A tryptophan on a β-strand lay at the heart of this site, flanked by small hydrophobic residues and bordered by charged and polar ones. The target was a flavin reductase (DIM6/NTAB) family NADH-FMN oxidoreductase, RutF, from Actinomycetes.

Target sequence: MTGALDARGFKAAARTFPSGVTVVASRHRERTLAKTVSAFTTLSLDPPLISAAVGKDSPLIGLARDSGLLGVSVLRDDQRGVAEYYATSAALRAGPAPCPLLSATGAAPVLADCLSWFDCRLVAAVPGGDHTILVGRAVAVQVHGGLPLVHHDSGYRTVTAEPRPTWESRAS

The starting minibinder had 82 residues: MSVKFPSNRDAIEYIEVHSGIIDENAKVILDLARKLASGEAPDPEASKAQLRRLIRHQPQTVESLAEGAAELLRRLESGESR

Co-folded model of the target and the binder:
């Protein structure tokens, strides 16, 4: 395609944007699926909406459509192992999950141990190129505290406990 | 932190979610406790850390359940419908 933006340039720019790291999950009958997602946004306060983008071929999309359940668990800085576990396809995961994914009747699957979670009902699945944007209405949330796991420049990072004082930056 | 809902149905859903999470957390806590006490935990330090966090998480979930139930009660006592 003539005039198309170079994919390497797009990726290089995209890698400069830091994000949190989540595990997005759904359950239908006896099947639970979960996937590590960094493309997560707190989309709206009223109504309370989140969005999470997953690859368009992810079986999580169909499962979420079938059940209407969408769970999002935000990872702590010490949960890189959880992020790596759910970034791997289910068929290739080695060993037991490092943190239990709760599977309560009437609730979306969320991690027992995480920074926070959103229990959501799926309201839309919107095409976004090679991804699908899952939009969920939060019906319950919980905040456990701690520092977030960060994804930046294709790697997992941490943050410091205290922000740097703004007077040191001398910005204007 | 108090909660408010536009319907009894939303309040019941909130209560159901937290009731389910309480049950599941209790199972995880029991499993961790058994493995640690018997020496069967594959990574005892990680298991202890996780148990320590769940000790904090479970009371929060119970508090959320109680807040949801309190809001449902408030709606019923105020004559709000559905």
């Amino acid at each position: 395609m003539t005039g198309a933006l170079d994919a390497r340039g797009f990726k290089a720019a995209a890698r400069t944007f830091p994000s949190g790291v989540t595990v997005v999950a759904s359950r239908h009958r006896e099947r639970t699926l979960a996937k590590t997602v960094s493309a997560f946004t707190t989309l709206s306060l009223d109504p309370p909406l989140i969005s999470a983008a997953v690859g368009k071929d992810s079986p999580l999309i169909g499962l979420a459509r079938d059940s209407g359940l969408l769970g999002v668990s935000v990872l702590r800085d010490d949960q890189r192992g959880v992020a790596e576990y759910y970034a791997t396809s289910a068929a290739l995961r080695a060993g037991p999950a490092p943190c239990p994914l709760l599977s309560a009747t009437g609730a979306a699957p969320v991690l027992a141990d995480c920074l926070s979670w959103f229990d959501c009902r799926l309201v839309a699945a919107v095409p976004g190129g090679d991804h699908t944007i899952l939009v969920g209405r939060a019906v319950a949330v919980q905040v456990h505290g701690g520092l977030p796991l960060v994804h930046h420049d294709s790697g997992y990072r941490t943050v410091t406990a205290e922000p740097r004082p703004t007077w040191e930056s001398r910005a204007s | 932190m108090s909660v408010k809902f536009p319907s009894n149905r939303d309040a019941i859903e909130y209560i159901e979610v937290h009731s389910g999470i309480i049950d599941e957390n209790a199972k995880v806590i029991l499993d961790l406790a058994r493995k640690l006490a018997s020496g069967e935990a594959p990574d005892p330090e990680a298991s202890k850390a996780q148990l320590r966090r769940l000790i904090r998480h479970q009371p929060q979930t119970v508090e959320s359940l109680a807040e949801g139930a309190a809001e449902l009660l408030r709606r019923l006592e105020s004559g709000e419908s559905r």

Its first helix lay across target Leu102, Trp117 and Ala140, while its second met target Asp113, Gln142 and His144. All structures and binding outcomes here were computed, with no experimental measurement behind them. Each candidate carried mutations in the binder and was compared with the working design, the best so far.

## Candidate 1

Binding-wise, the Val17→Leu, Gln60→Ser variant was predicted to be severely impaired. No reliable pose emerged. Val17 had nestled against target Ala107, Asp119 and Ala140, and Gln60 had hydrogen-bonded to target Val143's backbone, so leucine may have been too bulky or serine too short.

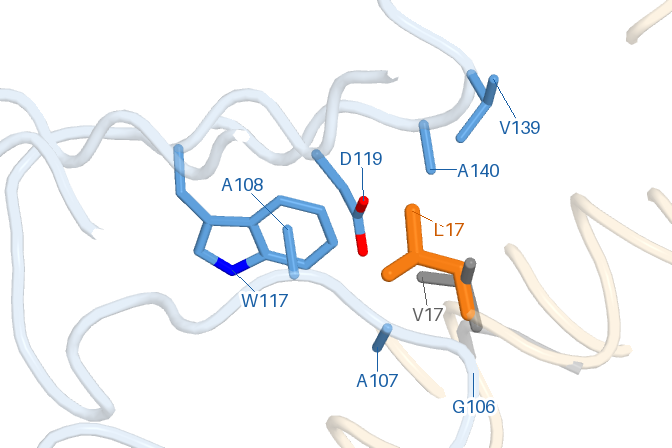
Val17→Leu overlaid on the earlier pose near target Ala107, Asp119 and Ala140, with the old side chain gray, the new orange and the target blue. Dashes in these pictures mark polar contacts in a single prediction; the description keeps to bonds found in a majority of the models.

## Candidate 2

Bearing Val17→Tyr and Arg53→Asp, the binder was expected to bind far less strongly. It could not be placed with confidence. Tyrosine may have crowded the valine's niche, while aspartate put negative charge where Arg53 had formed salt bridges with target Asp78 and Asp113.

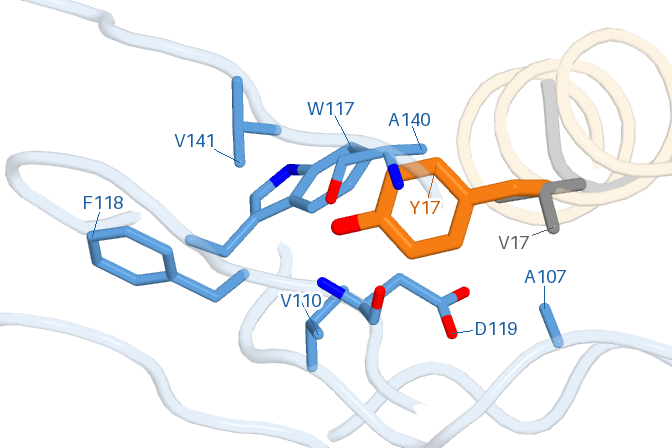
Val17→Tyr overlaid on the earlier pose, near target Ala107, Trp117, Asp119 and Ala140.

## Candidate 3

The computed binding call for Lys48→Ile with Thr61→Asn was a gain. Position 48 made no lasting target contact, and Asn61 only grazed target Trp117 and Gln142, giving up threonine's hydrogen bond to the latter. Binder His18 now bonded to that glutamine and binder Leu54 reached target Asp113, suggesting an indirect benefit. Both mutations entered the working design.

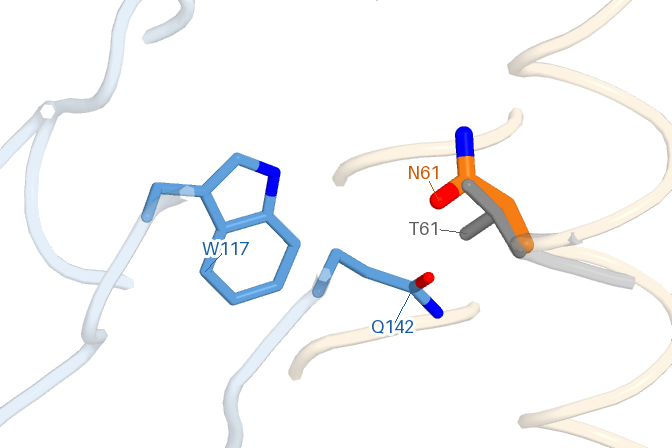
Thr61→Asn beside target Trp117 and Gln142.

## Candidate 4

Modelled engagement of the target by the Arg53→Tyr, Leu54→Ile variant waned sharply. The binding mode was uncertain. Tyrosine could not supply arginine's salt bridges, and β-branched isoleucine may have fitted poorly where leucine had rested on target Ala112 and Asp113.

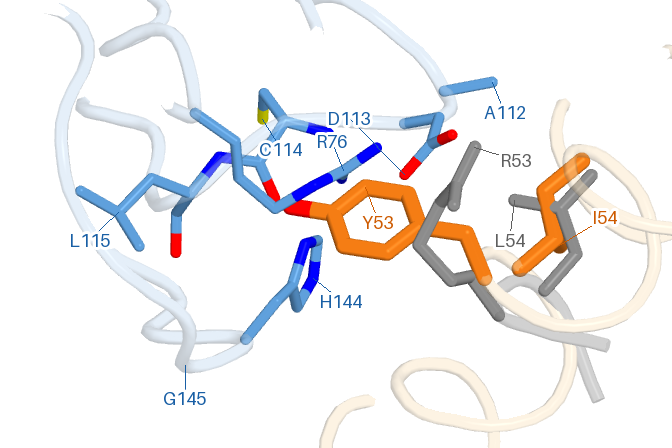
Arg53→Tyr and Leu54→Ile overlaid on the earlier pose, near target Arg76, Ala112 and Asp113.

## Candidate 5

There was reason to expect that Glu13→Arg with Ser64→Met made binding much weaker. No dependable complex was obtained. Reversing Glu13's charge probably turned its salt bridge with target Arg121 into repulsion, and methionine lacked the hydroxyl that Ser64 had offered target Gln142.

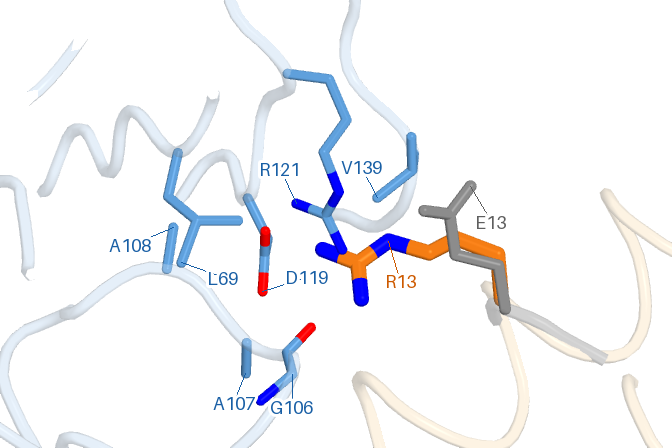
Glu13→Arg overlaid on the earlier pose, near target Asp119, Arg121 and Val139.

## Candidate 6

Predicted binding after Asp23→Ser and Asn25→Leu improved. Position 23 stayed clear of the target. Asn25 had merely brushed target Leu102 and Ala112, whereas leucine packed against Leu102, a plausible hydrophobic gain despite the loss of binder His18's hydrogen bond. Both mutations were carried forward.

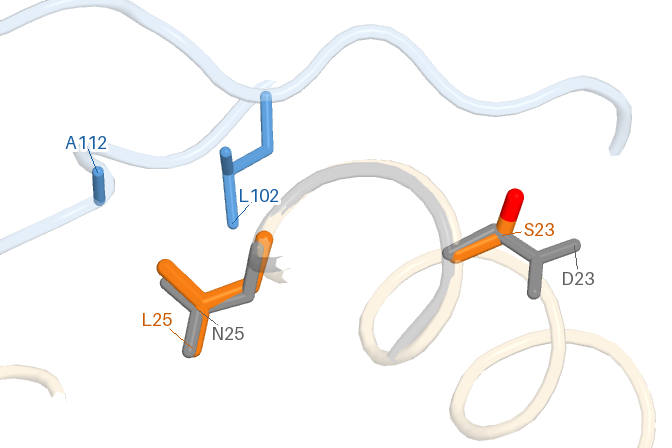
Asn25→Leu and Asp23→Ser, with target Leu102 and Ala112.

## Candidate 7

In binding terms, the Arg53→Asp, Gln60→Phe variant was computed to be badly impaired. Asp53 paired with target Arg76, which had carried the same charge as Arg53, but abandoned both original salt bridges and faced the like charge of target Asp113. Phe60 leaned on target His144 but lost the bond to target Val143's backbone, and binder His57 lost its bond to target His144. The new contacts apparently could not repay these losses.

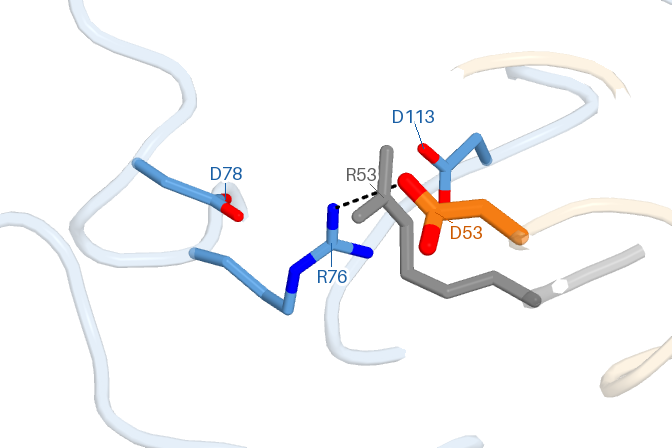
Arg53→Asp among target Arg76, Asp78 and Asp113.

## Candidate 8

With Leu25→Asn and Asn61→Thr, the binder was predicted to bind less strongly. These reversions removed the packing on target Leu102 without restoring threonine's hydrogen bond to target Gln142. Since binder Ser23 and Ile48 remained, at least one of Leu25 and Asn61 seemed to matter.

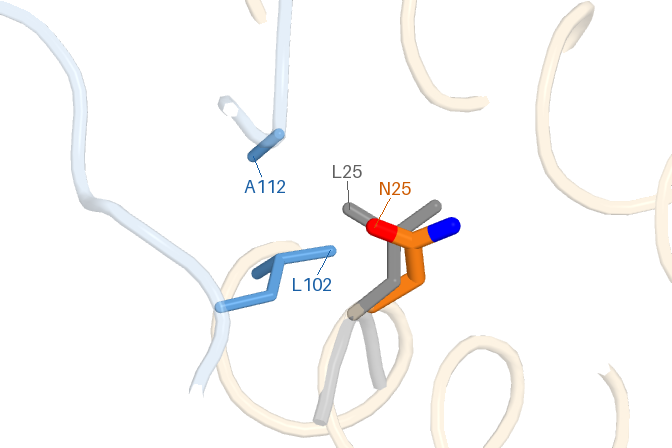
Leu25→Asn beside target Leu102 and Ala112.

## Candidate 9

The predicted call for Ile21→Lys with Glu24→Asp was essentially no change. Lysine's aliphatic stem kept isoleucine's packing on target Leu102 and Trp117, while its amine reached target Asp119 and the backbone of Ala108. Asp24 hydrogen-bonded to the backbone of target Ser103 and Ala104, where glutamate had simply packed. The cost of desolvating these charges may have offset the new bonds, and the working design stood.

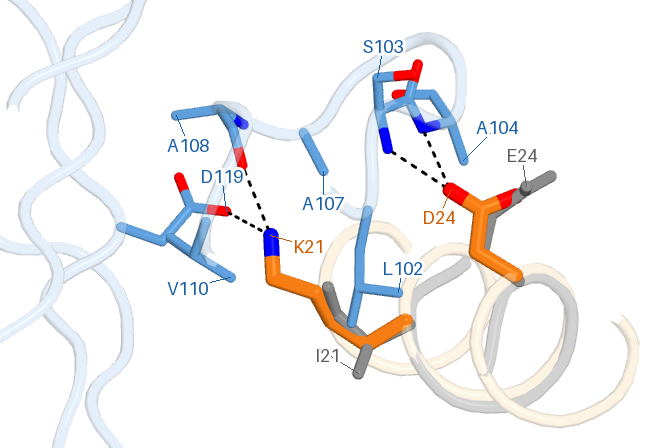
Ile21→Lys and Glu24→Asp near target Leu102, Ser103, Ala104 and Asp119.

## Candidate 10

Computed engagement by the variant combining Glu13→Met, Glu24→Leu, Arg53→Lys and Leu54→Tyr fell steeply. Without a trustworthy pose, the cause stayed open. Lysine preserved the charge at 53, but methionine could not pair with target Arg121, and tyrosine added bulk beside target Asp113.

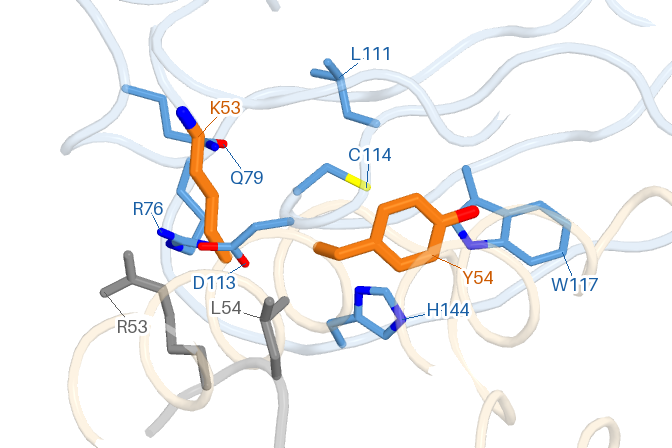
Arg53→Lys and Leu54→Tyr overlaid on the earlier pose, near target Arg76, Asp113 and His144.

## Candidate 11

Glu13→Asn with Glu24→Arg was expected to make binding far weaker. Asn13 lost hold of target Arg121 and Val139, and Arg24 kept only a glancing contact with Leu102 on the target loop that glutamate had covered. Binder His57 and Gln60 also lost hydrogen bonds, suggesting that the disturbance reached the second helix.

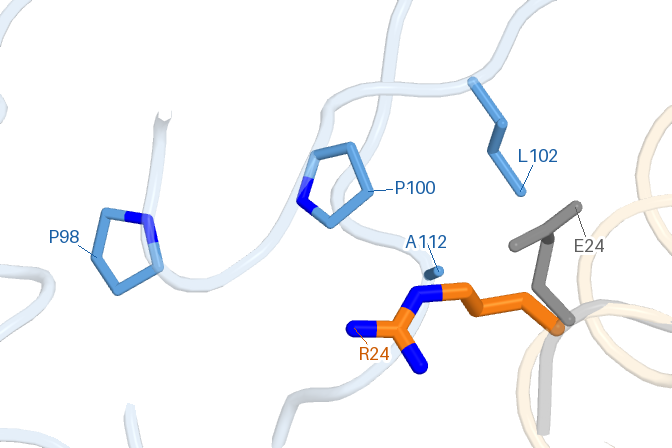
Glu24→Arg near target Pro100 and Leu102, with the old binder overlaid on the new pose.

## Candidate 12

After Pro6→Ser, Glu16→Arg, His18→Phe and Pro59→Ala, modelled binding improved. Only position 18 held a steady target contact: histidine had skimmed the surface, whereas phenylalanine packed onto target Trp117, Ala140 and Gln142. Binder Val17 traded target Ala107 for Trp117, and binder His57 and Gln60 gained hydrogen bonds, although binder Arg53 lost its bridge to target Asp78. Aromatic packing was an attractive explanation, but removing Pro59 might also have steadied the second helix. All four mutations were kept.

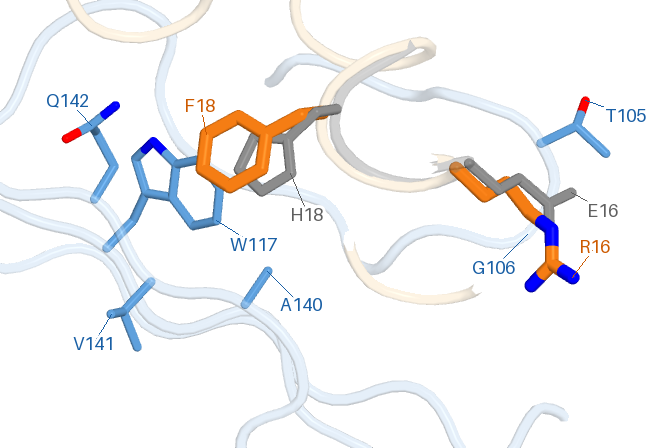
His18→Phe and Glu16→Arg, with target Trp117, Ala140 and Gln142.

## Candidate 13

Binding-wise, the Ile21→Thr, His57→Asn variant was predicted to be roughly unchanged. Threonine loosened the packing on target Leu102 and Trp117. Asparagine kept histidine's hydrogen bonds to target Asp113 and His144 and added one to target Ala112's backbone, perhaps compensating. Neither mutation was adopted.

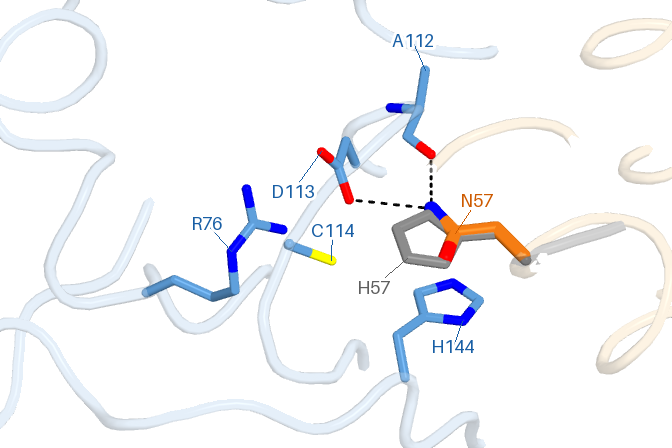
His57→Asn among target Ala112, Asp113 and His144.

## Candidate 14

Bearing Glu13→Asp, Glu24→Asn, Arg53→Glu and Asn61→His, the binder was expected to bind less strongly. Asp13 kept its charge but lost the bridge to target Arg121, presumably for want of reach, and Glu53 faced target Asp113 with like charge. Asn24 bonded to target Ser103's backbone, and His61 exchanged a hydrogen bond to target Gln142 for one to Trp117, apparently too little in return.

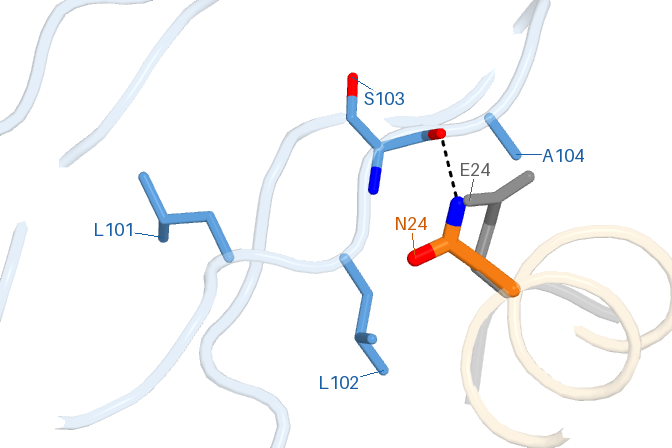
Glu24→Asn beside target Leu102, Ser103 and Ala104.

## Candidate 15

The computed call for Glu24→Asp with Ser64→Leu was a loss. Asp24 made the same backbone bonds as in candidate 9, where the pair was neutral, so suspicion fell on Leu64. It replaced serine's hydrogen bond to target Gln142 with packing. Binder Phe18 lost contact with that glutamine, while binder Gln60 gained one hydrogen bond but lost others.

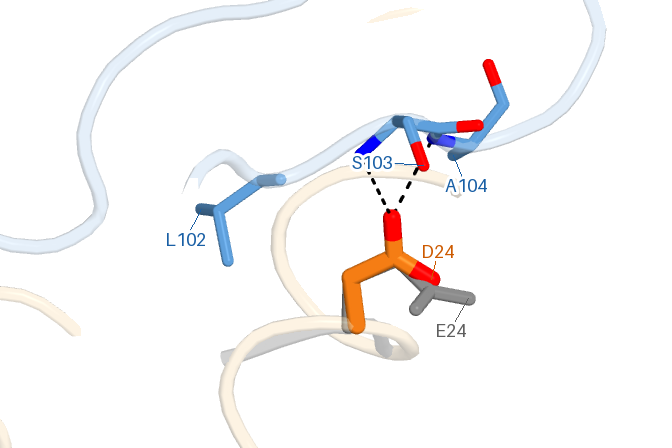
Glu24→Asp beside target Leu102, Ser103 and Ala104.

## Candidate 16

Predicted engagement by the Glu13→Trp, Arg53→Ser variant waned. Tryptophan still packed on target Val139 and serine hydrogen-bonded to target Asp113, but the salt bridges to target Arg121 and Asp113 were gone, which probably explained the decline.

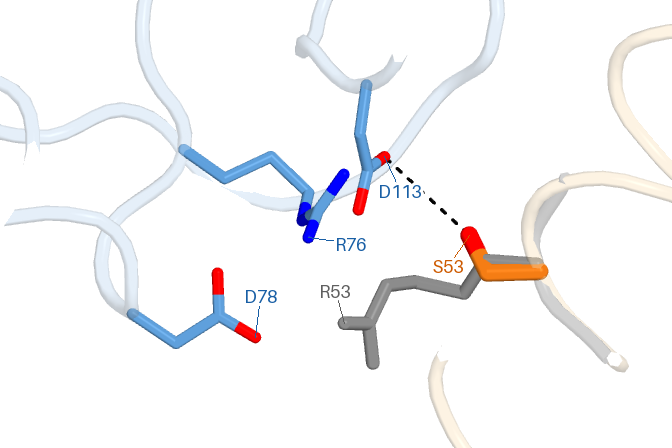
Arg53→Ser near target Arg76, Asp78 and Asp113.

## What the target wanted

Candidate 12 was the best overall, with a confidently modelled interface and predicted binding far better than at the start. It carried Pro6→Ser, Glu16→Arg, His18→Phe, Asp23→Ser, Asn25→Leu, Lys48→Ile, Pro59→Ala and Thr61→Asn.

Final sequence: MSVKFSSNRDAIEYIRVFSGIISELAKVILDLARKLASGEAPDPEASIAQLRRLIRHQAQNVESLAEGAAELLRRLESGESR

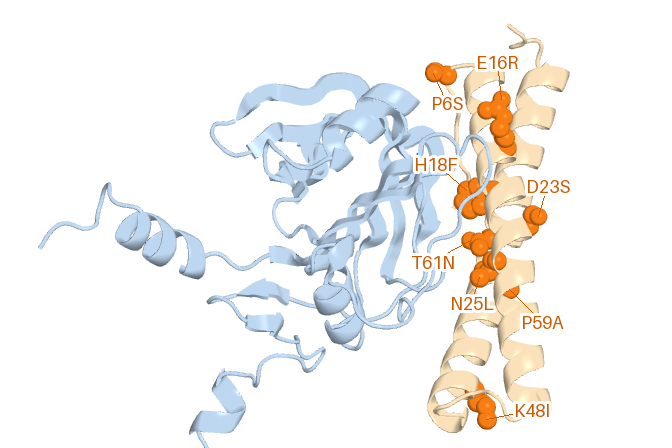
The final complex, with the target pale blue, the binder pale orange and side chains differing from the start as orange spheres.

No mutation was tested alone, so individual preferences remained inferences. On the first helix, the predictions favored a hydrophobic face: compact Val17 and aromatic Phe18 over target Trp117 and Ala140, and Leu25 on target Leu102. Binder position 21 tolerated lysine or threonine in the pairs tried, and position 24 suited an acidic side chain.

On the second helix, they favored Leu54 against target Ala112 and Asp113, with hydrogen-bonding residues alongside: histidine or asparagine at 57 for target Asp113 and His144, and Gln60, Asn61 and Ser64 around target Gln142.

At the edges, they favored binder Glu13 paired with target Arg121 and binder Arg53 with target Asp113, since every candidate replacing either fared worse. The changes to avoid, by these predictions, were breaking those salt bridges, enlarging position 17 and putting hydrophobic bulk at 60 or 64.